Researcher: How does an antibody grip a surface where hydrophobic side chains lie among acidic groups and an arginine? That is the problem posed by this target, a transcription factor zinc-finger domain-containing protein from Gammaproteobacteria.

Target: MQCPKCLSDMTVIDYQGIEIDRCSDCFGMFFDHLEKEDLKALEGADSIDIGDEFVGARFNEILDVPCPKCNVKMDHVLHKEPFEIKFESCPQCHGAYFDAGEFRDYMEEEIFDQFQDIVRHIE

Starting antibody Fv: VH: QVQLQQWGAGLLKPSETLSLTCGVYGESVSSSFWSWVRQPPGKRLEWIGEILPSGNTIYHPSLKSRVTISLDMSKNQFSLNLTSVTAADTAVYFCARLGPYLLLSFDPWGQGTLVTVSS VL: DIQMTQSPSFVSASVGDRVTITCRASQGIYRYFAWYQQKPGKAPKLVIYASSKLQSGVPSRFSGSGSGTEFTLTISSLQPEDFATYYCQHVGEVISFGQGTKLEIK

Co-folded model of the target and the binder:
Amino acid sequence: MQCPKCLSDMTVIDYQGIEIDRCSDCFGMFFDHLEKEDLKALEGADSIDIGDEFVGARFNEILDVPCPKCNVKMDHVLHKEPFEIKFESCPQCHGAYFDAGEFRDYMEEEIFDQFQDIVRHIE
Amino acid sequence: QVQLQQWGAGLLKPSETLSLTCGVYGESVSSSFWSWVRQPPGKRLEWIGEILPSGNTIYHPSLKSRVTISLDMSKNQFSLNLTSVTAADTAVYFCARLGPYLLLSFDPWGQGTLVTVSS
Amino acid sequence: DIQMTQSPSFVSASVGDRVTITCRASQGIYRYFAWYQQKPGKAPKLVIYASSKLQSGVPSRFSGSGSGTEFTLTISSLQPEDFATYYCQHVGEVISFGQGTKLEIK
């Protein structure tokens, strides 16, 4: 599986039974079925987002990239209020892709409820 | 294969605006990150800033108030404007692609333009 | 602000020698490091990206390694065309370059 942003190989990691694909170079992450997960059970999972936030912020400017699983163009999900939440979502498999630093930001206590609500509605 | 060629005036007086243009060949200017880097005589390379695929820019804080980097989609070019130049702005100026597939390394580079600001 | 310091500033070496150039960061950094070769009057040329990956068209005698605060460029058997100035580069909030290492023929 190739990273949609930098084309490097992605490594499978298992966090509490949830399989995540993480890029070996830019450390962006792809979640297969995040909408089905209880994100409260993922508390502490921010530690799997090990990438550099400044590198991630630059890669976040690359849009319209293929889903690493389905190879179809992913949709850019953007919610500006009350907190800005953005990620890529596959219209076919509903997988979610986050650039380095994004997932760990959205797991912050103040943002988490909004994030979980957005994720549950991508189906 | 992507190639960069740059042009613009090389001799300026203090307080003038430096203006350089970089032509991009073999890739759309909208599909990558584009940067200006300068090298004062005998000194290290200094990153000036970059323009992102979104059109957003990041500038070195020491230059932010004087620098503008812009895209021209119709000509497939990007440009540098640096206002209020002084002798300290004398350098060779390079345009370069900041490659996402090279994990944000510079390749290729333009040929360089020596800009001299008279004292 | 992360400062990049190269050592040595100068290397005098013969063809066939093994040469190692070091770049040190003022704080721990991730491995988004690049190495460039520059000859007088020319633009820099990318040699190594991502700390250790060889750019296409660069001879395999060049290698890079390191993490944290120390990164190295090694030329395993120096050739006449390798005499140049070498710069390291790091990507953070700003992009920073080392001050350079001039590699001269002995």

Modeller: It must cover the nonpolar patches without leaving buried charges unpaired. All structures and binding effects here are computed predictions, not laboratory measurements. Numbering runs sequentially along each chain; antibody residues carry VH or VL, and the rest are the target's.

Researcher: What does VH L52Y + VH P53D + VH L104W + VL Y30L do?

Modeller: It ranks better and becomes the parent sequence. In CDR-H3, VH W104 keeps the leucine's contacts with R58 and F59 and trades V55 for I62. VL L30 reaches F27 and G51, where tyrosine had no steady partner. VH Y52 still meets E61, while VH D53 makes no lasting contact. Improved nonpolar packing is plausible, but no single substitution can be credited.

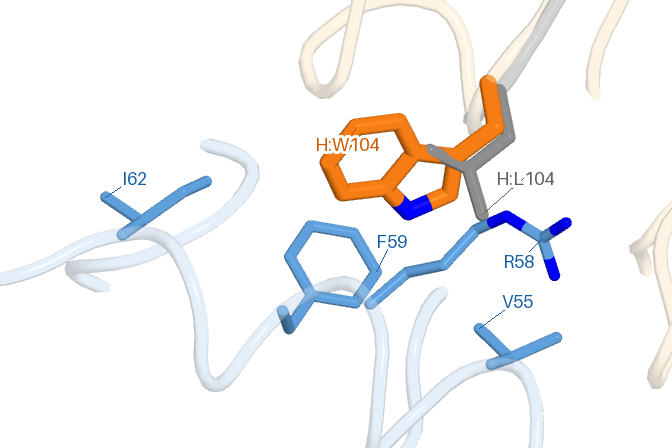
VH L104W beside V55, R58, F59 and I62, with the old side chain gray, the new one orange and target residues blue. These views use one predicted model apiece and draw its polar contacts as dashes; the description keeps to bonds found in a majority of the models.

Researcher: And VH N56L + VH Y101I + VL Y32N + VL V91T?

Modeller: That mutant ranks far worse. In the parent sequence, VH N56 hydrogen-bonds to E61, VH Y101 covers C6 and L7, VL Y32 meets D52 and V55, and VL V91 touches V55 and R58. The mutant cannot be placed reliably, so which change matters is unknown.

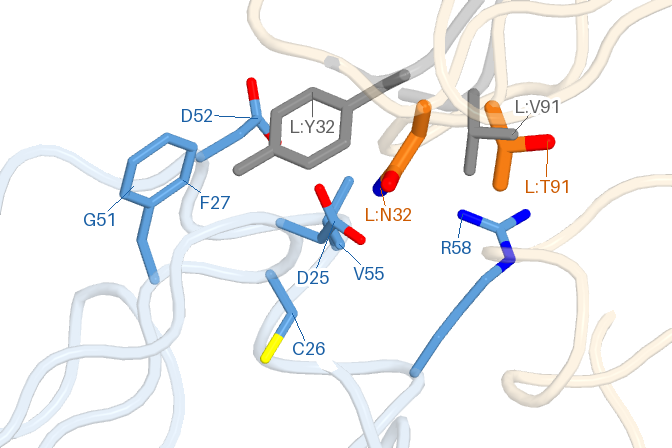
VL Y32N + VL V91T overlaid on the parent pose, near D52, V55 and R58.

Researcher: What about VH L103I alone?

Modeller: It is predicted to be neutral and is not kept. Isoleucine retains this CDR-H3 position's contacts with D25 and C26 and adds C6, suggesting that either aliphatic shape fits.

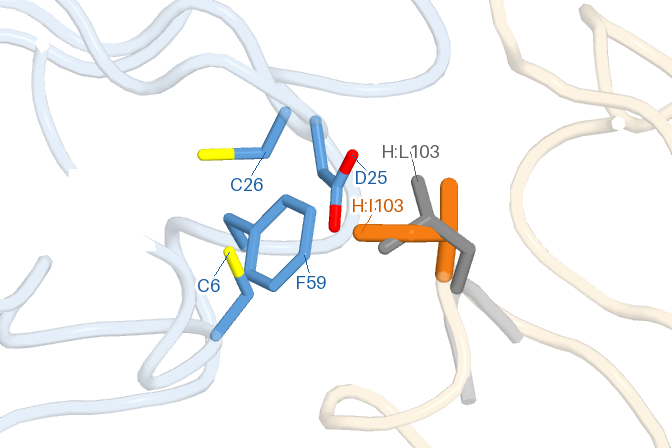
VH L103I beside C6, D25, C26 and F59.

Researcher: How does VL G92Y + VL I95E fare?

Modeller: This pair is expected to hurt. In CDR-L3, VL Y92 hydrogen-bonds to D52 but lacks glycine's backbone bond to R58. VL E95 replaces packing against R58 with a salt bridge, and VL L30 loses F27. The new polar bonds may not repay the disturbed packing.

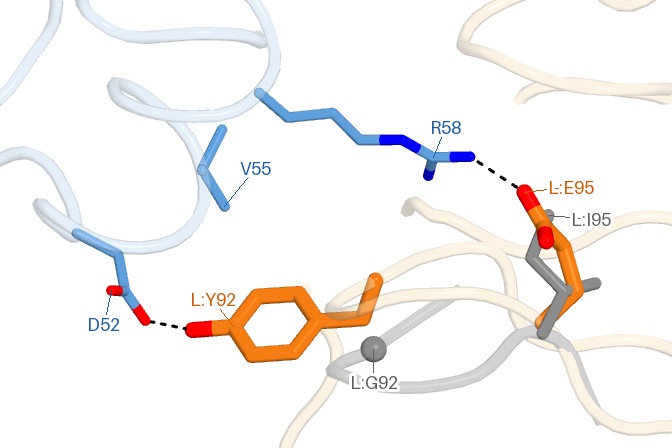
VL G92Y + VL I95E near D52, V55 and R58, with the old binder overlaid on the new pose.

Researcher: And VH Y101W + VL G92Y?

Modeller: It is inferior by the score. VH W101 holds L7 but releases C6. VL Y92 now bonds to both D52 and R58, yet once again VL L30 loses F27 and VL Y32 loses D52. That recurrence suggests a ring at VL 92 displaces its neighbours.

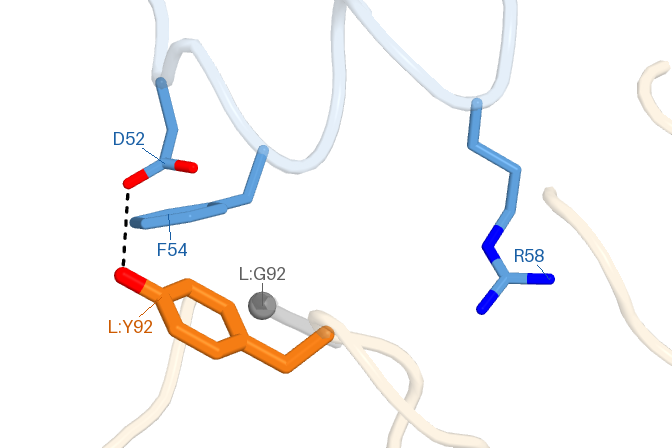
VL G92Y beside D52, F54 and R58.

Researcher: What happens with VL R31H + VL Y32F in CDR-L1?

Modeller: It ranks about the same, so the parent sequence stays. Histidine exchanges the D25 salt bridge for a bond to that residue's backbone and packing against D25 and F27. Phenylalanine keeps V55 and moves from D52 to D25 and C26. These trades may cancel.

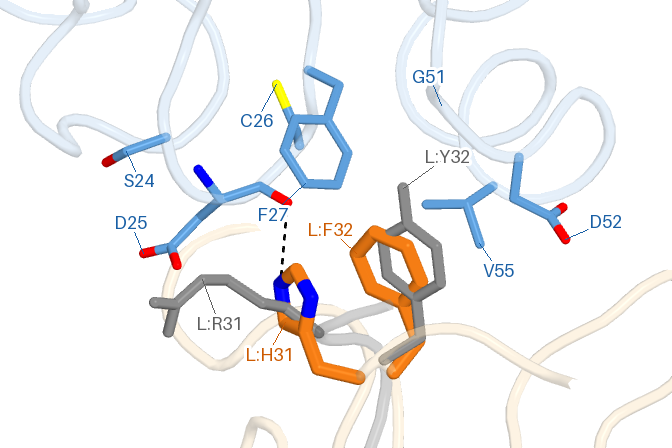
VL R31H + VL Y32F near D25, C26, F27, D52 and V55.

Researcher: What does VH W104E do?

Modeller: It is predicted to destabilize the complex greatly. Tryptophan spans R58, F59 and I62; glutamate touches only R58, without forming a salt bridge. This patch probably needs a hydrophobic cover and penalizes a buried charge.

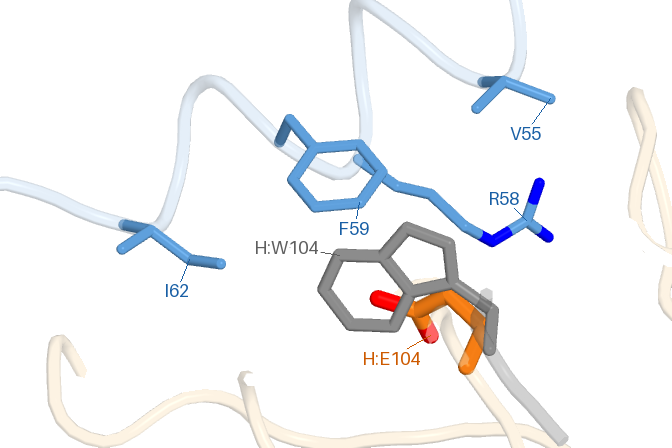
VH W104E beside V55, R58, F59 and I62.

Researcher: And VL G92S?

Modeller: It is predicted to be beneficial and joins the parent sequence. Serine preserves the backbone bond to R58 and adds a hydrogen bond to D52. Tyrosine also reaches D52, so serine's advantage probably lies in doing so with little bulk.

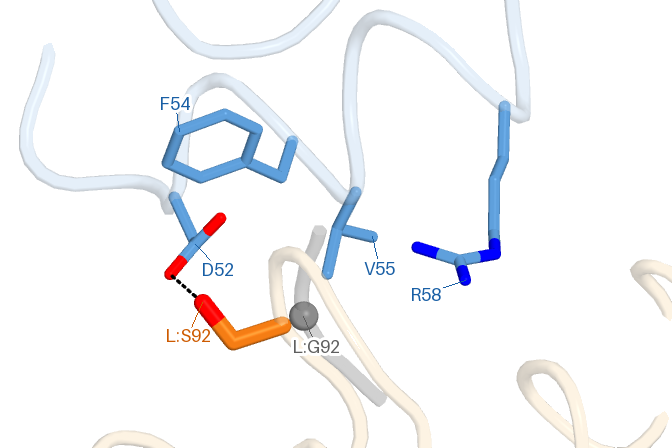
VL G92S beside D52, F54, V55 and R58.

Researcher: How about VH I58V + VH Y101T + VL R31Y + VL S92A?

Modeller: The mutant ranks worse. The shorter VH V58 no longer reaches R58, VH T101 loses K5, and VL A92 lacks the hydroxyl for D52. VL Y31 bonds to D25 and the S24 backbone, which arginine only grazed in the parent, but apparently cannot compensate.

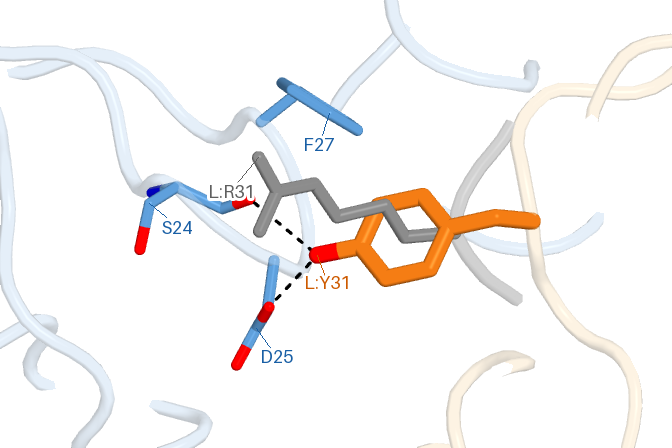
VL R31Y beside S24, D25 and F27.

Researcher: And VH Y52N + VH Y101L + VL R31L + VL S92R?

Modeller: Together they are predicted to be deleterious. VH N52 swaps packing on E61 for a hydrogen bond, while VH S54 loses its own bond there and VH L101 gives up K5. VL L31 rests against D25 and F27, and VL R92 forms a salt bridge with D52. Losses around E61 may outweigh those gains.

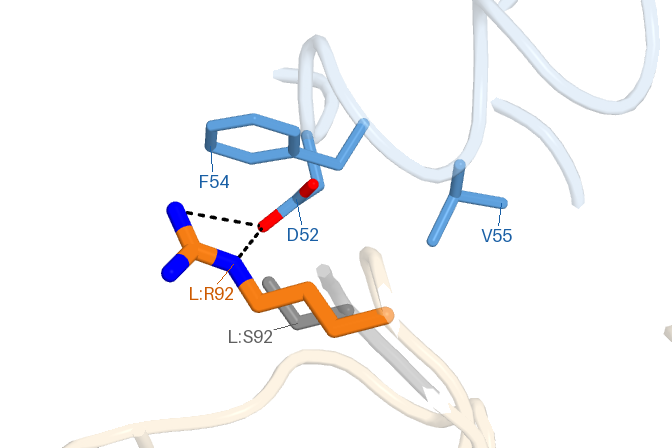
VL S92R beside D52, F54 and V55.

Researcher: What about VH E50K + VH Y52R + VH L103S + VL E93D?

Modeller: It is far inferior by the score, and no trustworthy binding geometry emerges. In the parent sequence, VH E50 pairs with R58, VH Y52 meets E61, VH L103 covers D25, C26 and F59, and VL E93 contacts F54 and R58. Reversing the charge facing R58 is a plausible cause, though it is never isolated.

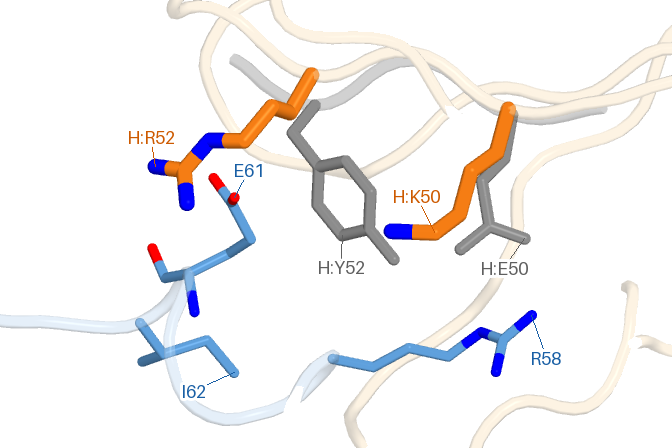
VH E50K + VH Y52R overlaid on the parent pose, near R58, E61 and I62.

Researcher: How does VH Y101R + VL Y32Q fare?

Modeller: It is expected to help, and both substitutions are carried forward. VH R101 keeps L7 while dropping K5 and C6. VL Q32 hydrogen-bonds to D52 and touches V55, giving up the ring's contacts with C26 and F27. An amide suits an acidic partner, but the reduced contacts do not explain the gain.

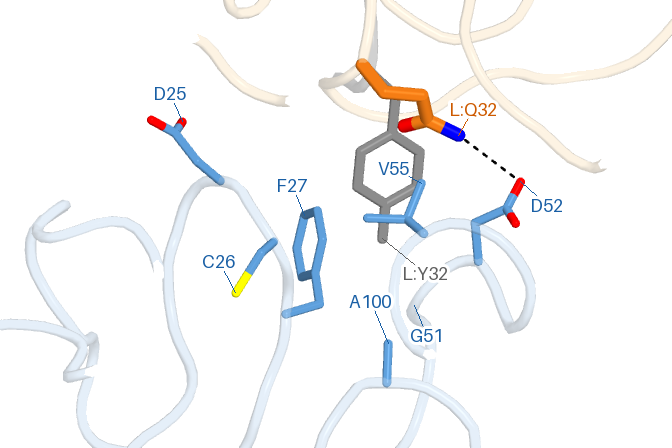
VL Y32Q near C26, F27, D52 and V55.

Researcher: And VH I58L + VL R31F?

Modeller: That pair is predicted to destabilize the complex. VH L58 still meets R58, but VL F31 forfeits the D25 salt bridge and only brushes the surface. VL Q32 also loses its D52 bond, so poorer pairing with the acids may be responsible.

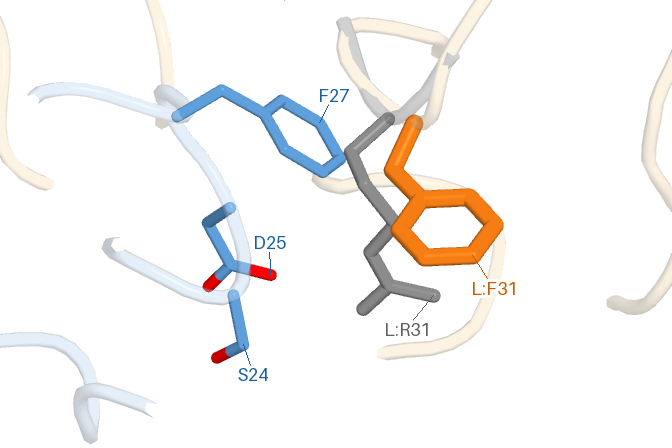
VL R31F beside S24, D25 and F27.

Researcher: What does VH R101K + VL I95L do?

Modeller: It ranks worse. Lysine touches L7 as arginine does, and VL 95 skims R58 either way. The contacts offer no explanation.

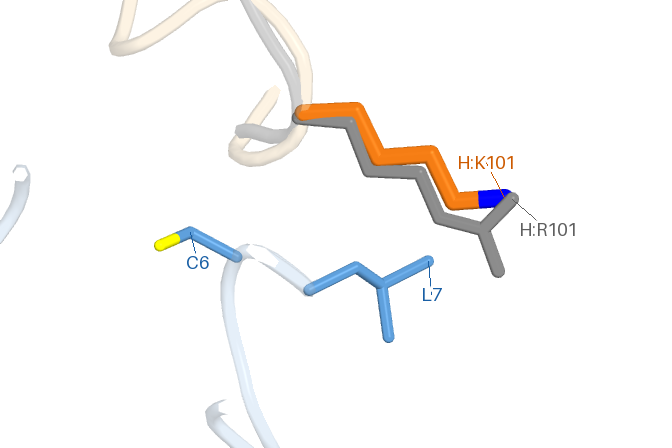
VH R101K beside C6 and L7.

Researcher: And VH Y52F + VH R101Y + VL Q32L + VL V94T?

Modeller: This mutant is expected to hurt. VH F52 keeps E61 and adds R58, VH Y101 regains C6, and VL T94 remains peripheral. VL L32 lies against D25 and V55 but cannot supply glutamine's hydrogen bond to D52, which may contribute.

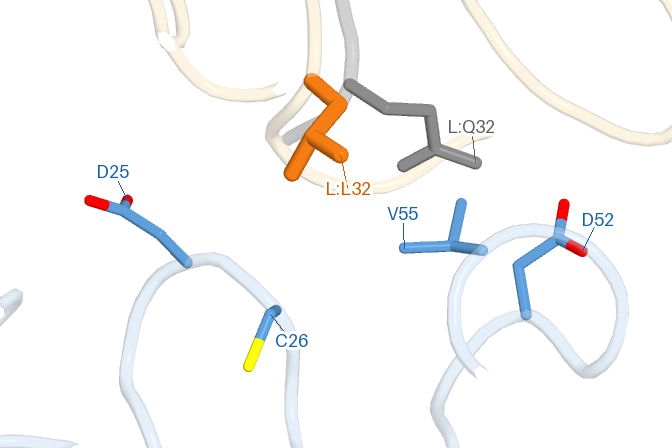
VL Q32L beside D25, C26, D52 and V55.

Researcher: Which design comes out best overall?

Modeller: The one carrying VH L52Y + VH P53D + VH Y101R + VH L104W + VL Y30L + VL Y32Q + VL G92S. It ranks far better than the start, with a confidently predicted interface.

Its sequence: VH: QVQLQQWGAGLLKPSETLSLTCGVYGESVSSSFWSWVRQPPGKRLEWIGEIYDSGNTIYHPSLKSRVTISLDMSKNQFSLNLTSVTAADTAVYFCARLGPRLLWSFDPWGQGTLVTVSS VL: DIQMTQSPSFVSASVGDRVTITCRASQGILRQFAWYQQKPGKAPKLVIYASSKLQSGVPSRFSGSGSGTEFTLTISSLQPEDFATYYCQHVSEVISFGQGTKLEIK

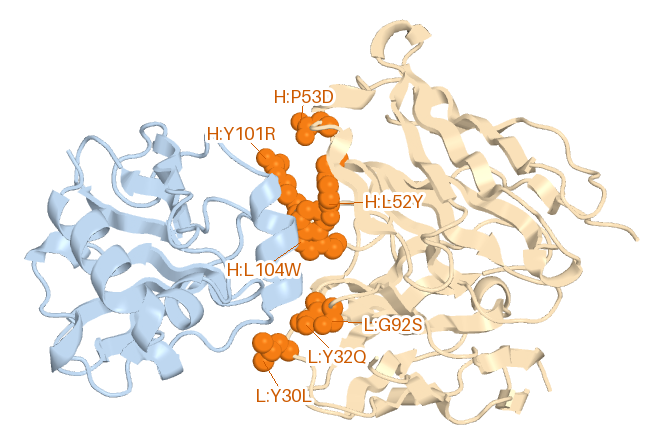
The final complex, with the target pale blue, the binder pale orange and side chains that differ from the start as orange spheres.

Researcher: So what does this target want from a binder?

Modeller: The predictions favor a hydrophobic centre ringed by polar partners. Tryptophan at VH 104 covers R58, F59 and I62, leucine or isoleucine fits at VH 103, and VL L30 covers F27. R58 is held by acidic VH E50 and backbone bonds from VL 92 and VL 93, while VH Y52, VH S54 and VH N56 surround E61.

For D52, they favor a small hydrogen-bond donor, serine, at VL 92. Glutamine at VL 32 and arginine at VH 101 are supported as a pair. Basic VL R31 and VL K53 meet D25, although histidine at VL 31 is tolerated alongside VL F32.

They argue against glutamate at VH 104 and, less directly, against bulk at VL 92 or a positive charge at VH 50. An added hydrogen bond or salt bridge is not enough to predict a gain when neighbouring contacts are lost.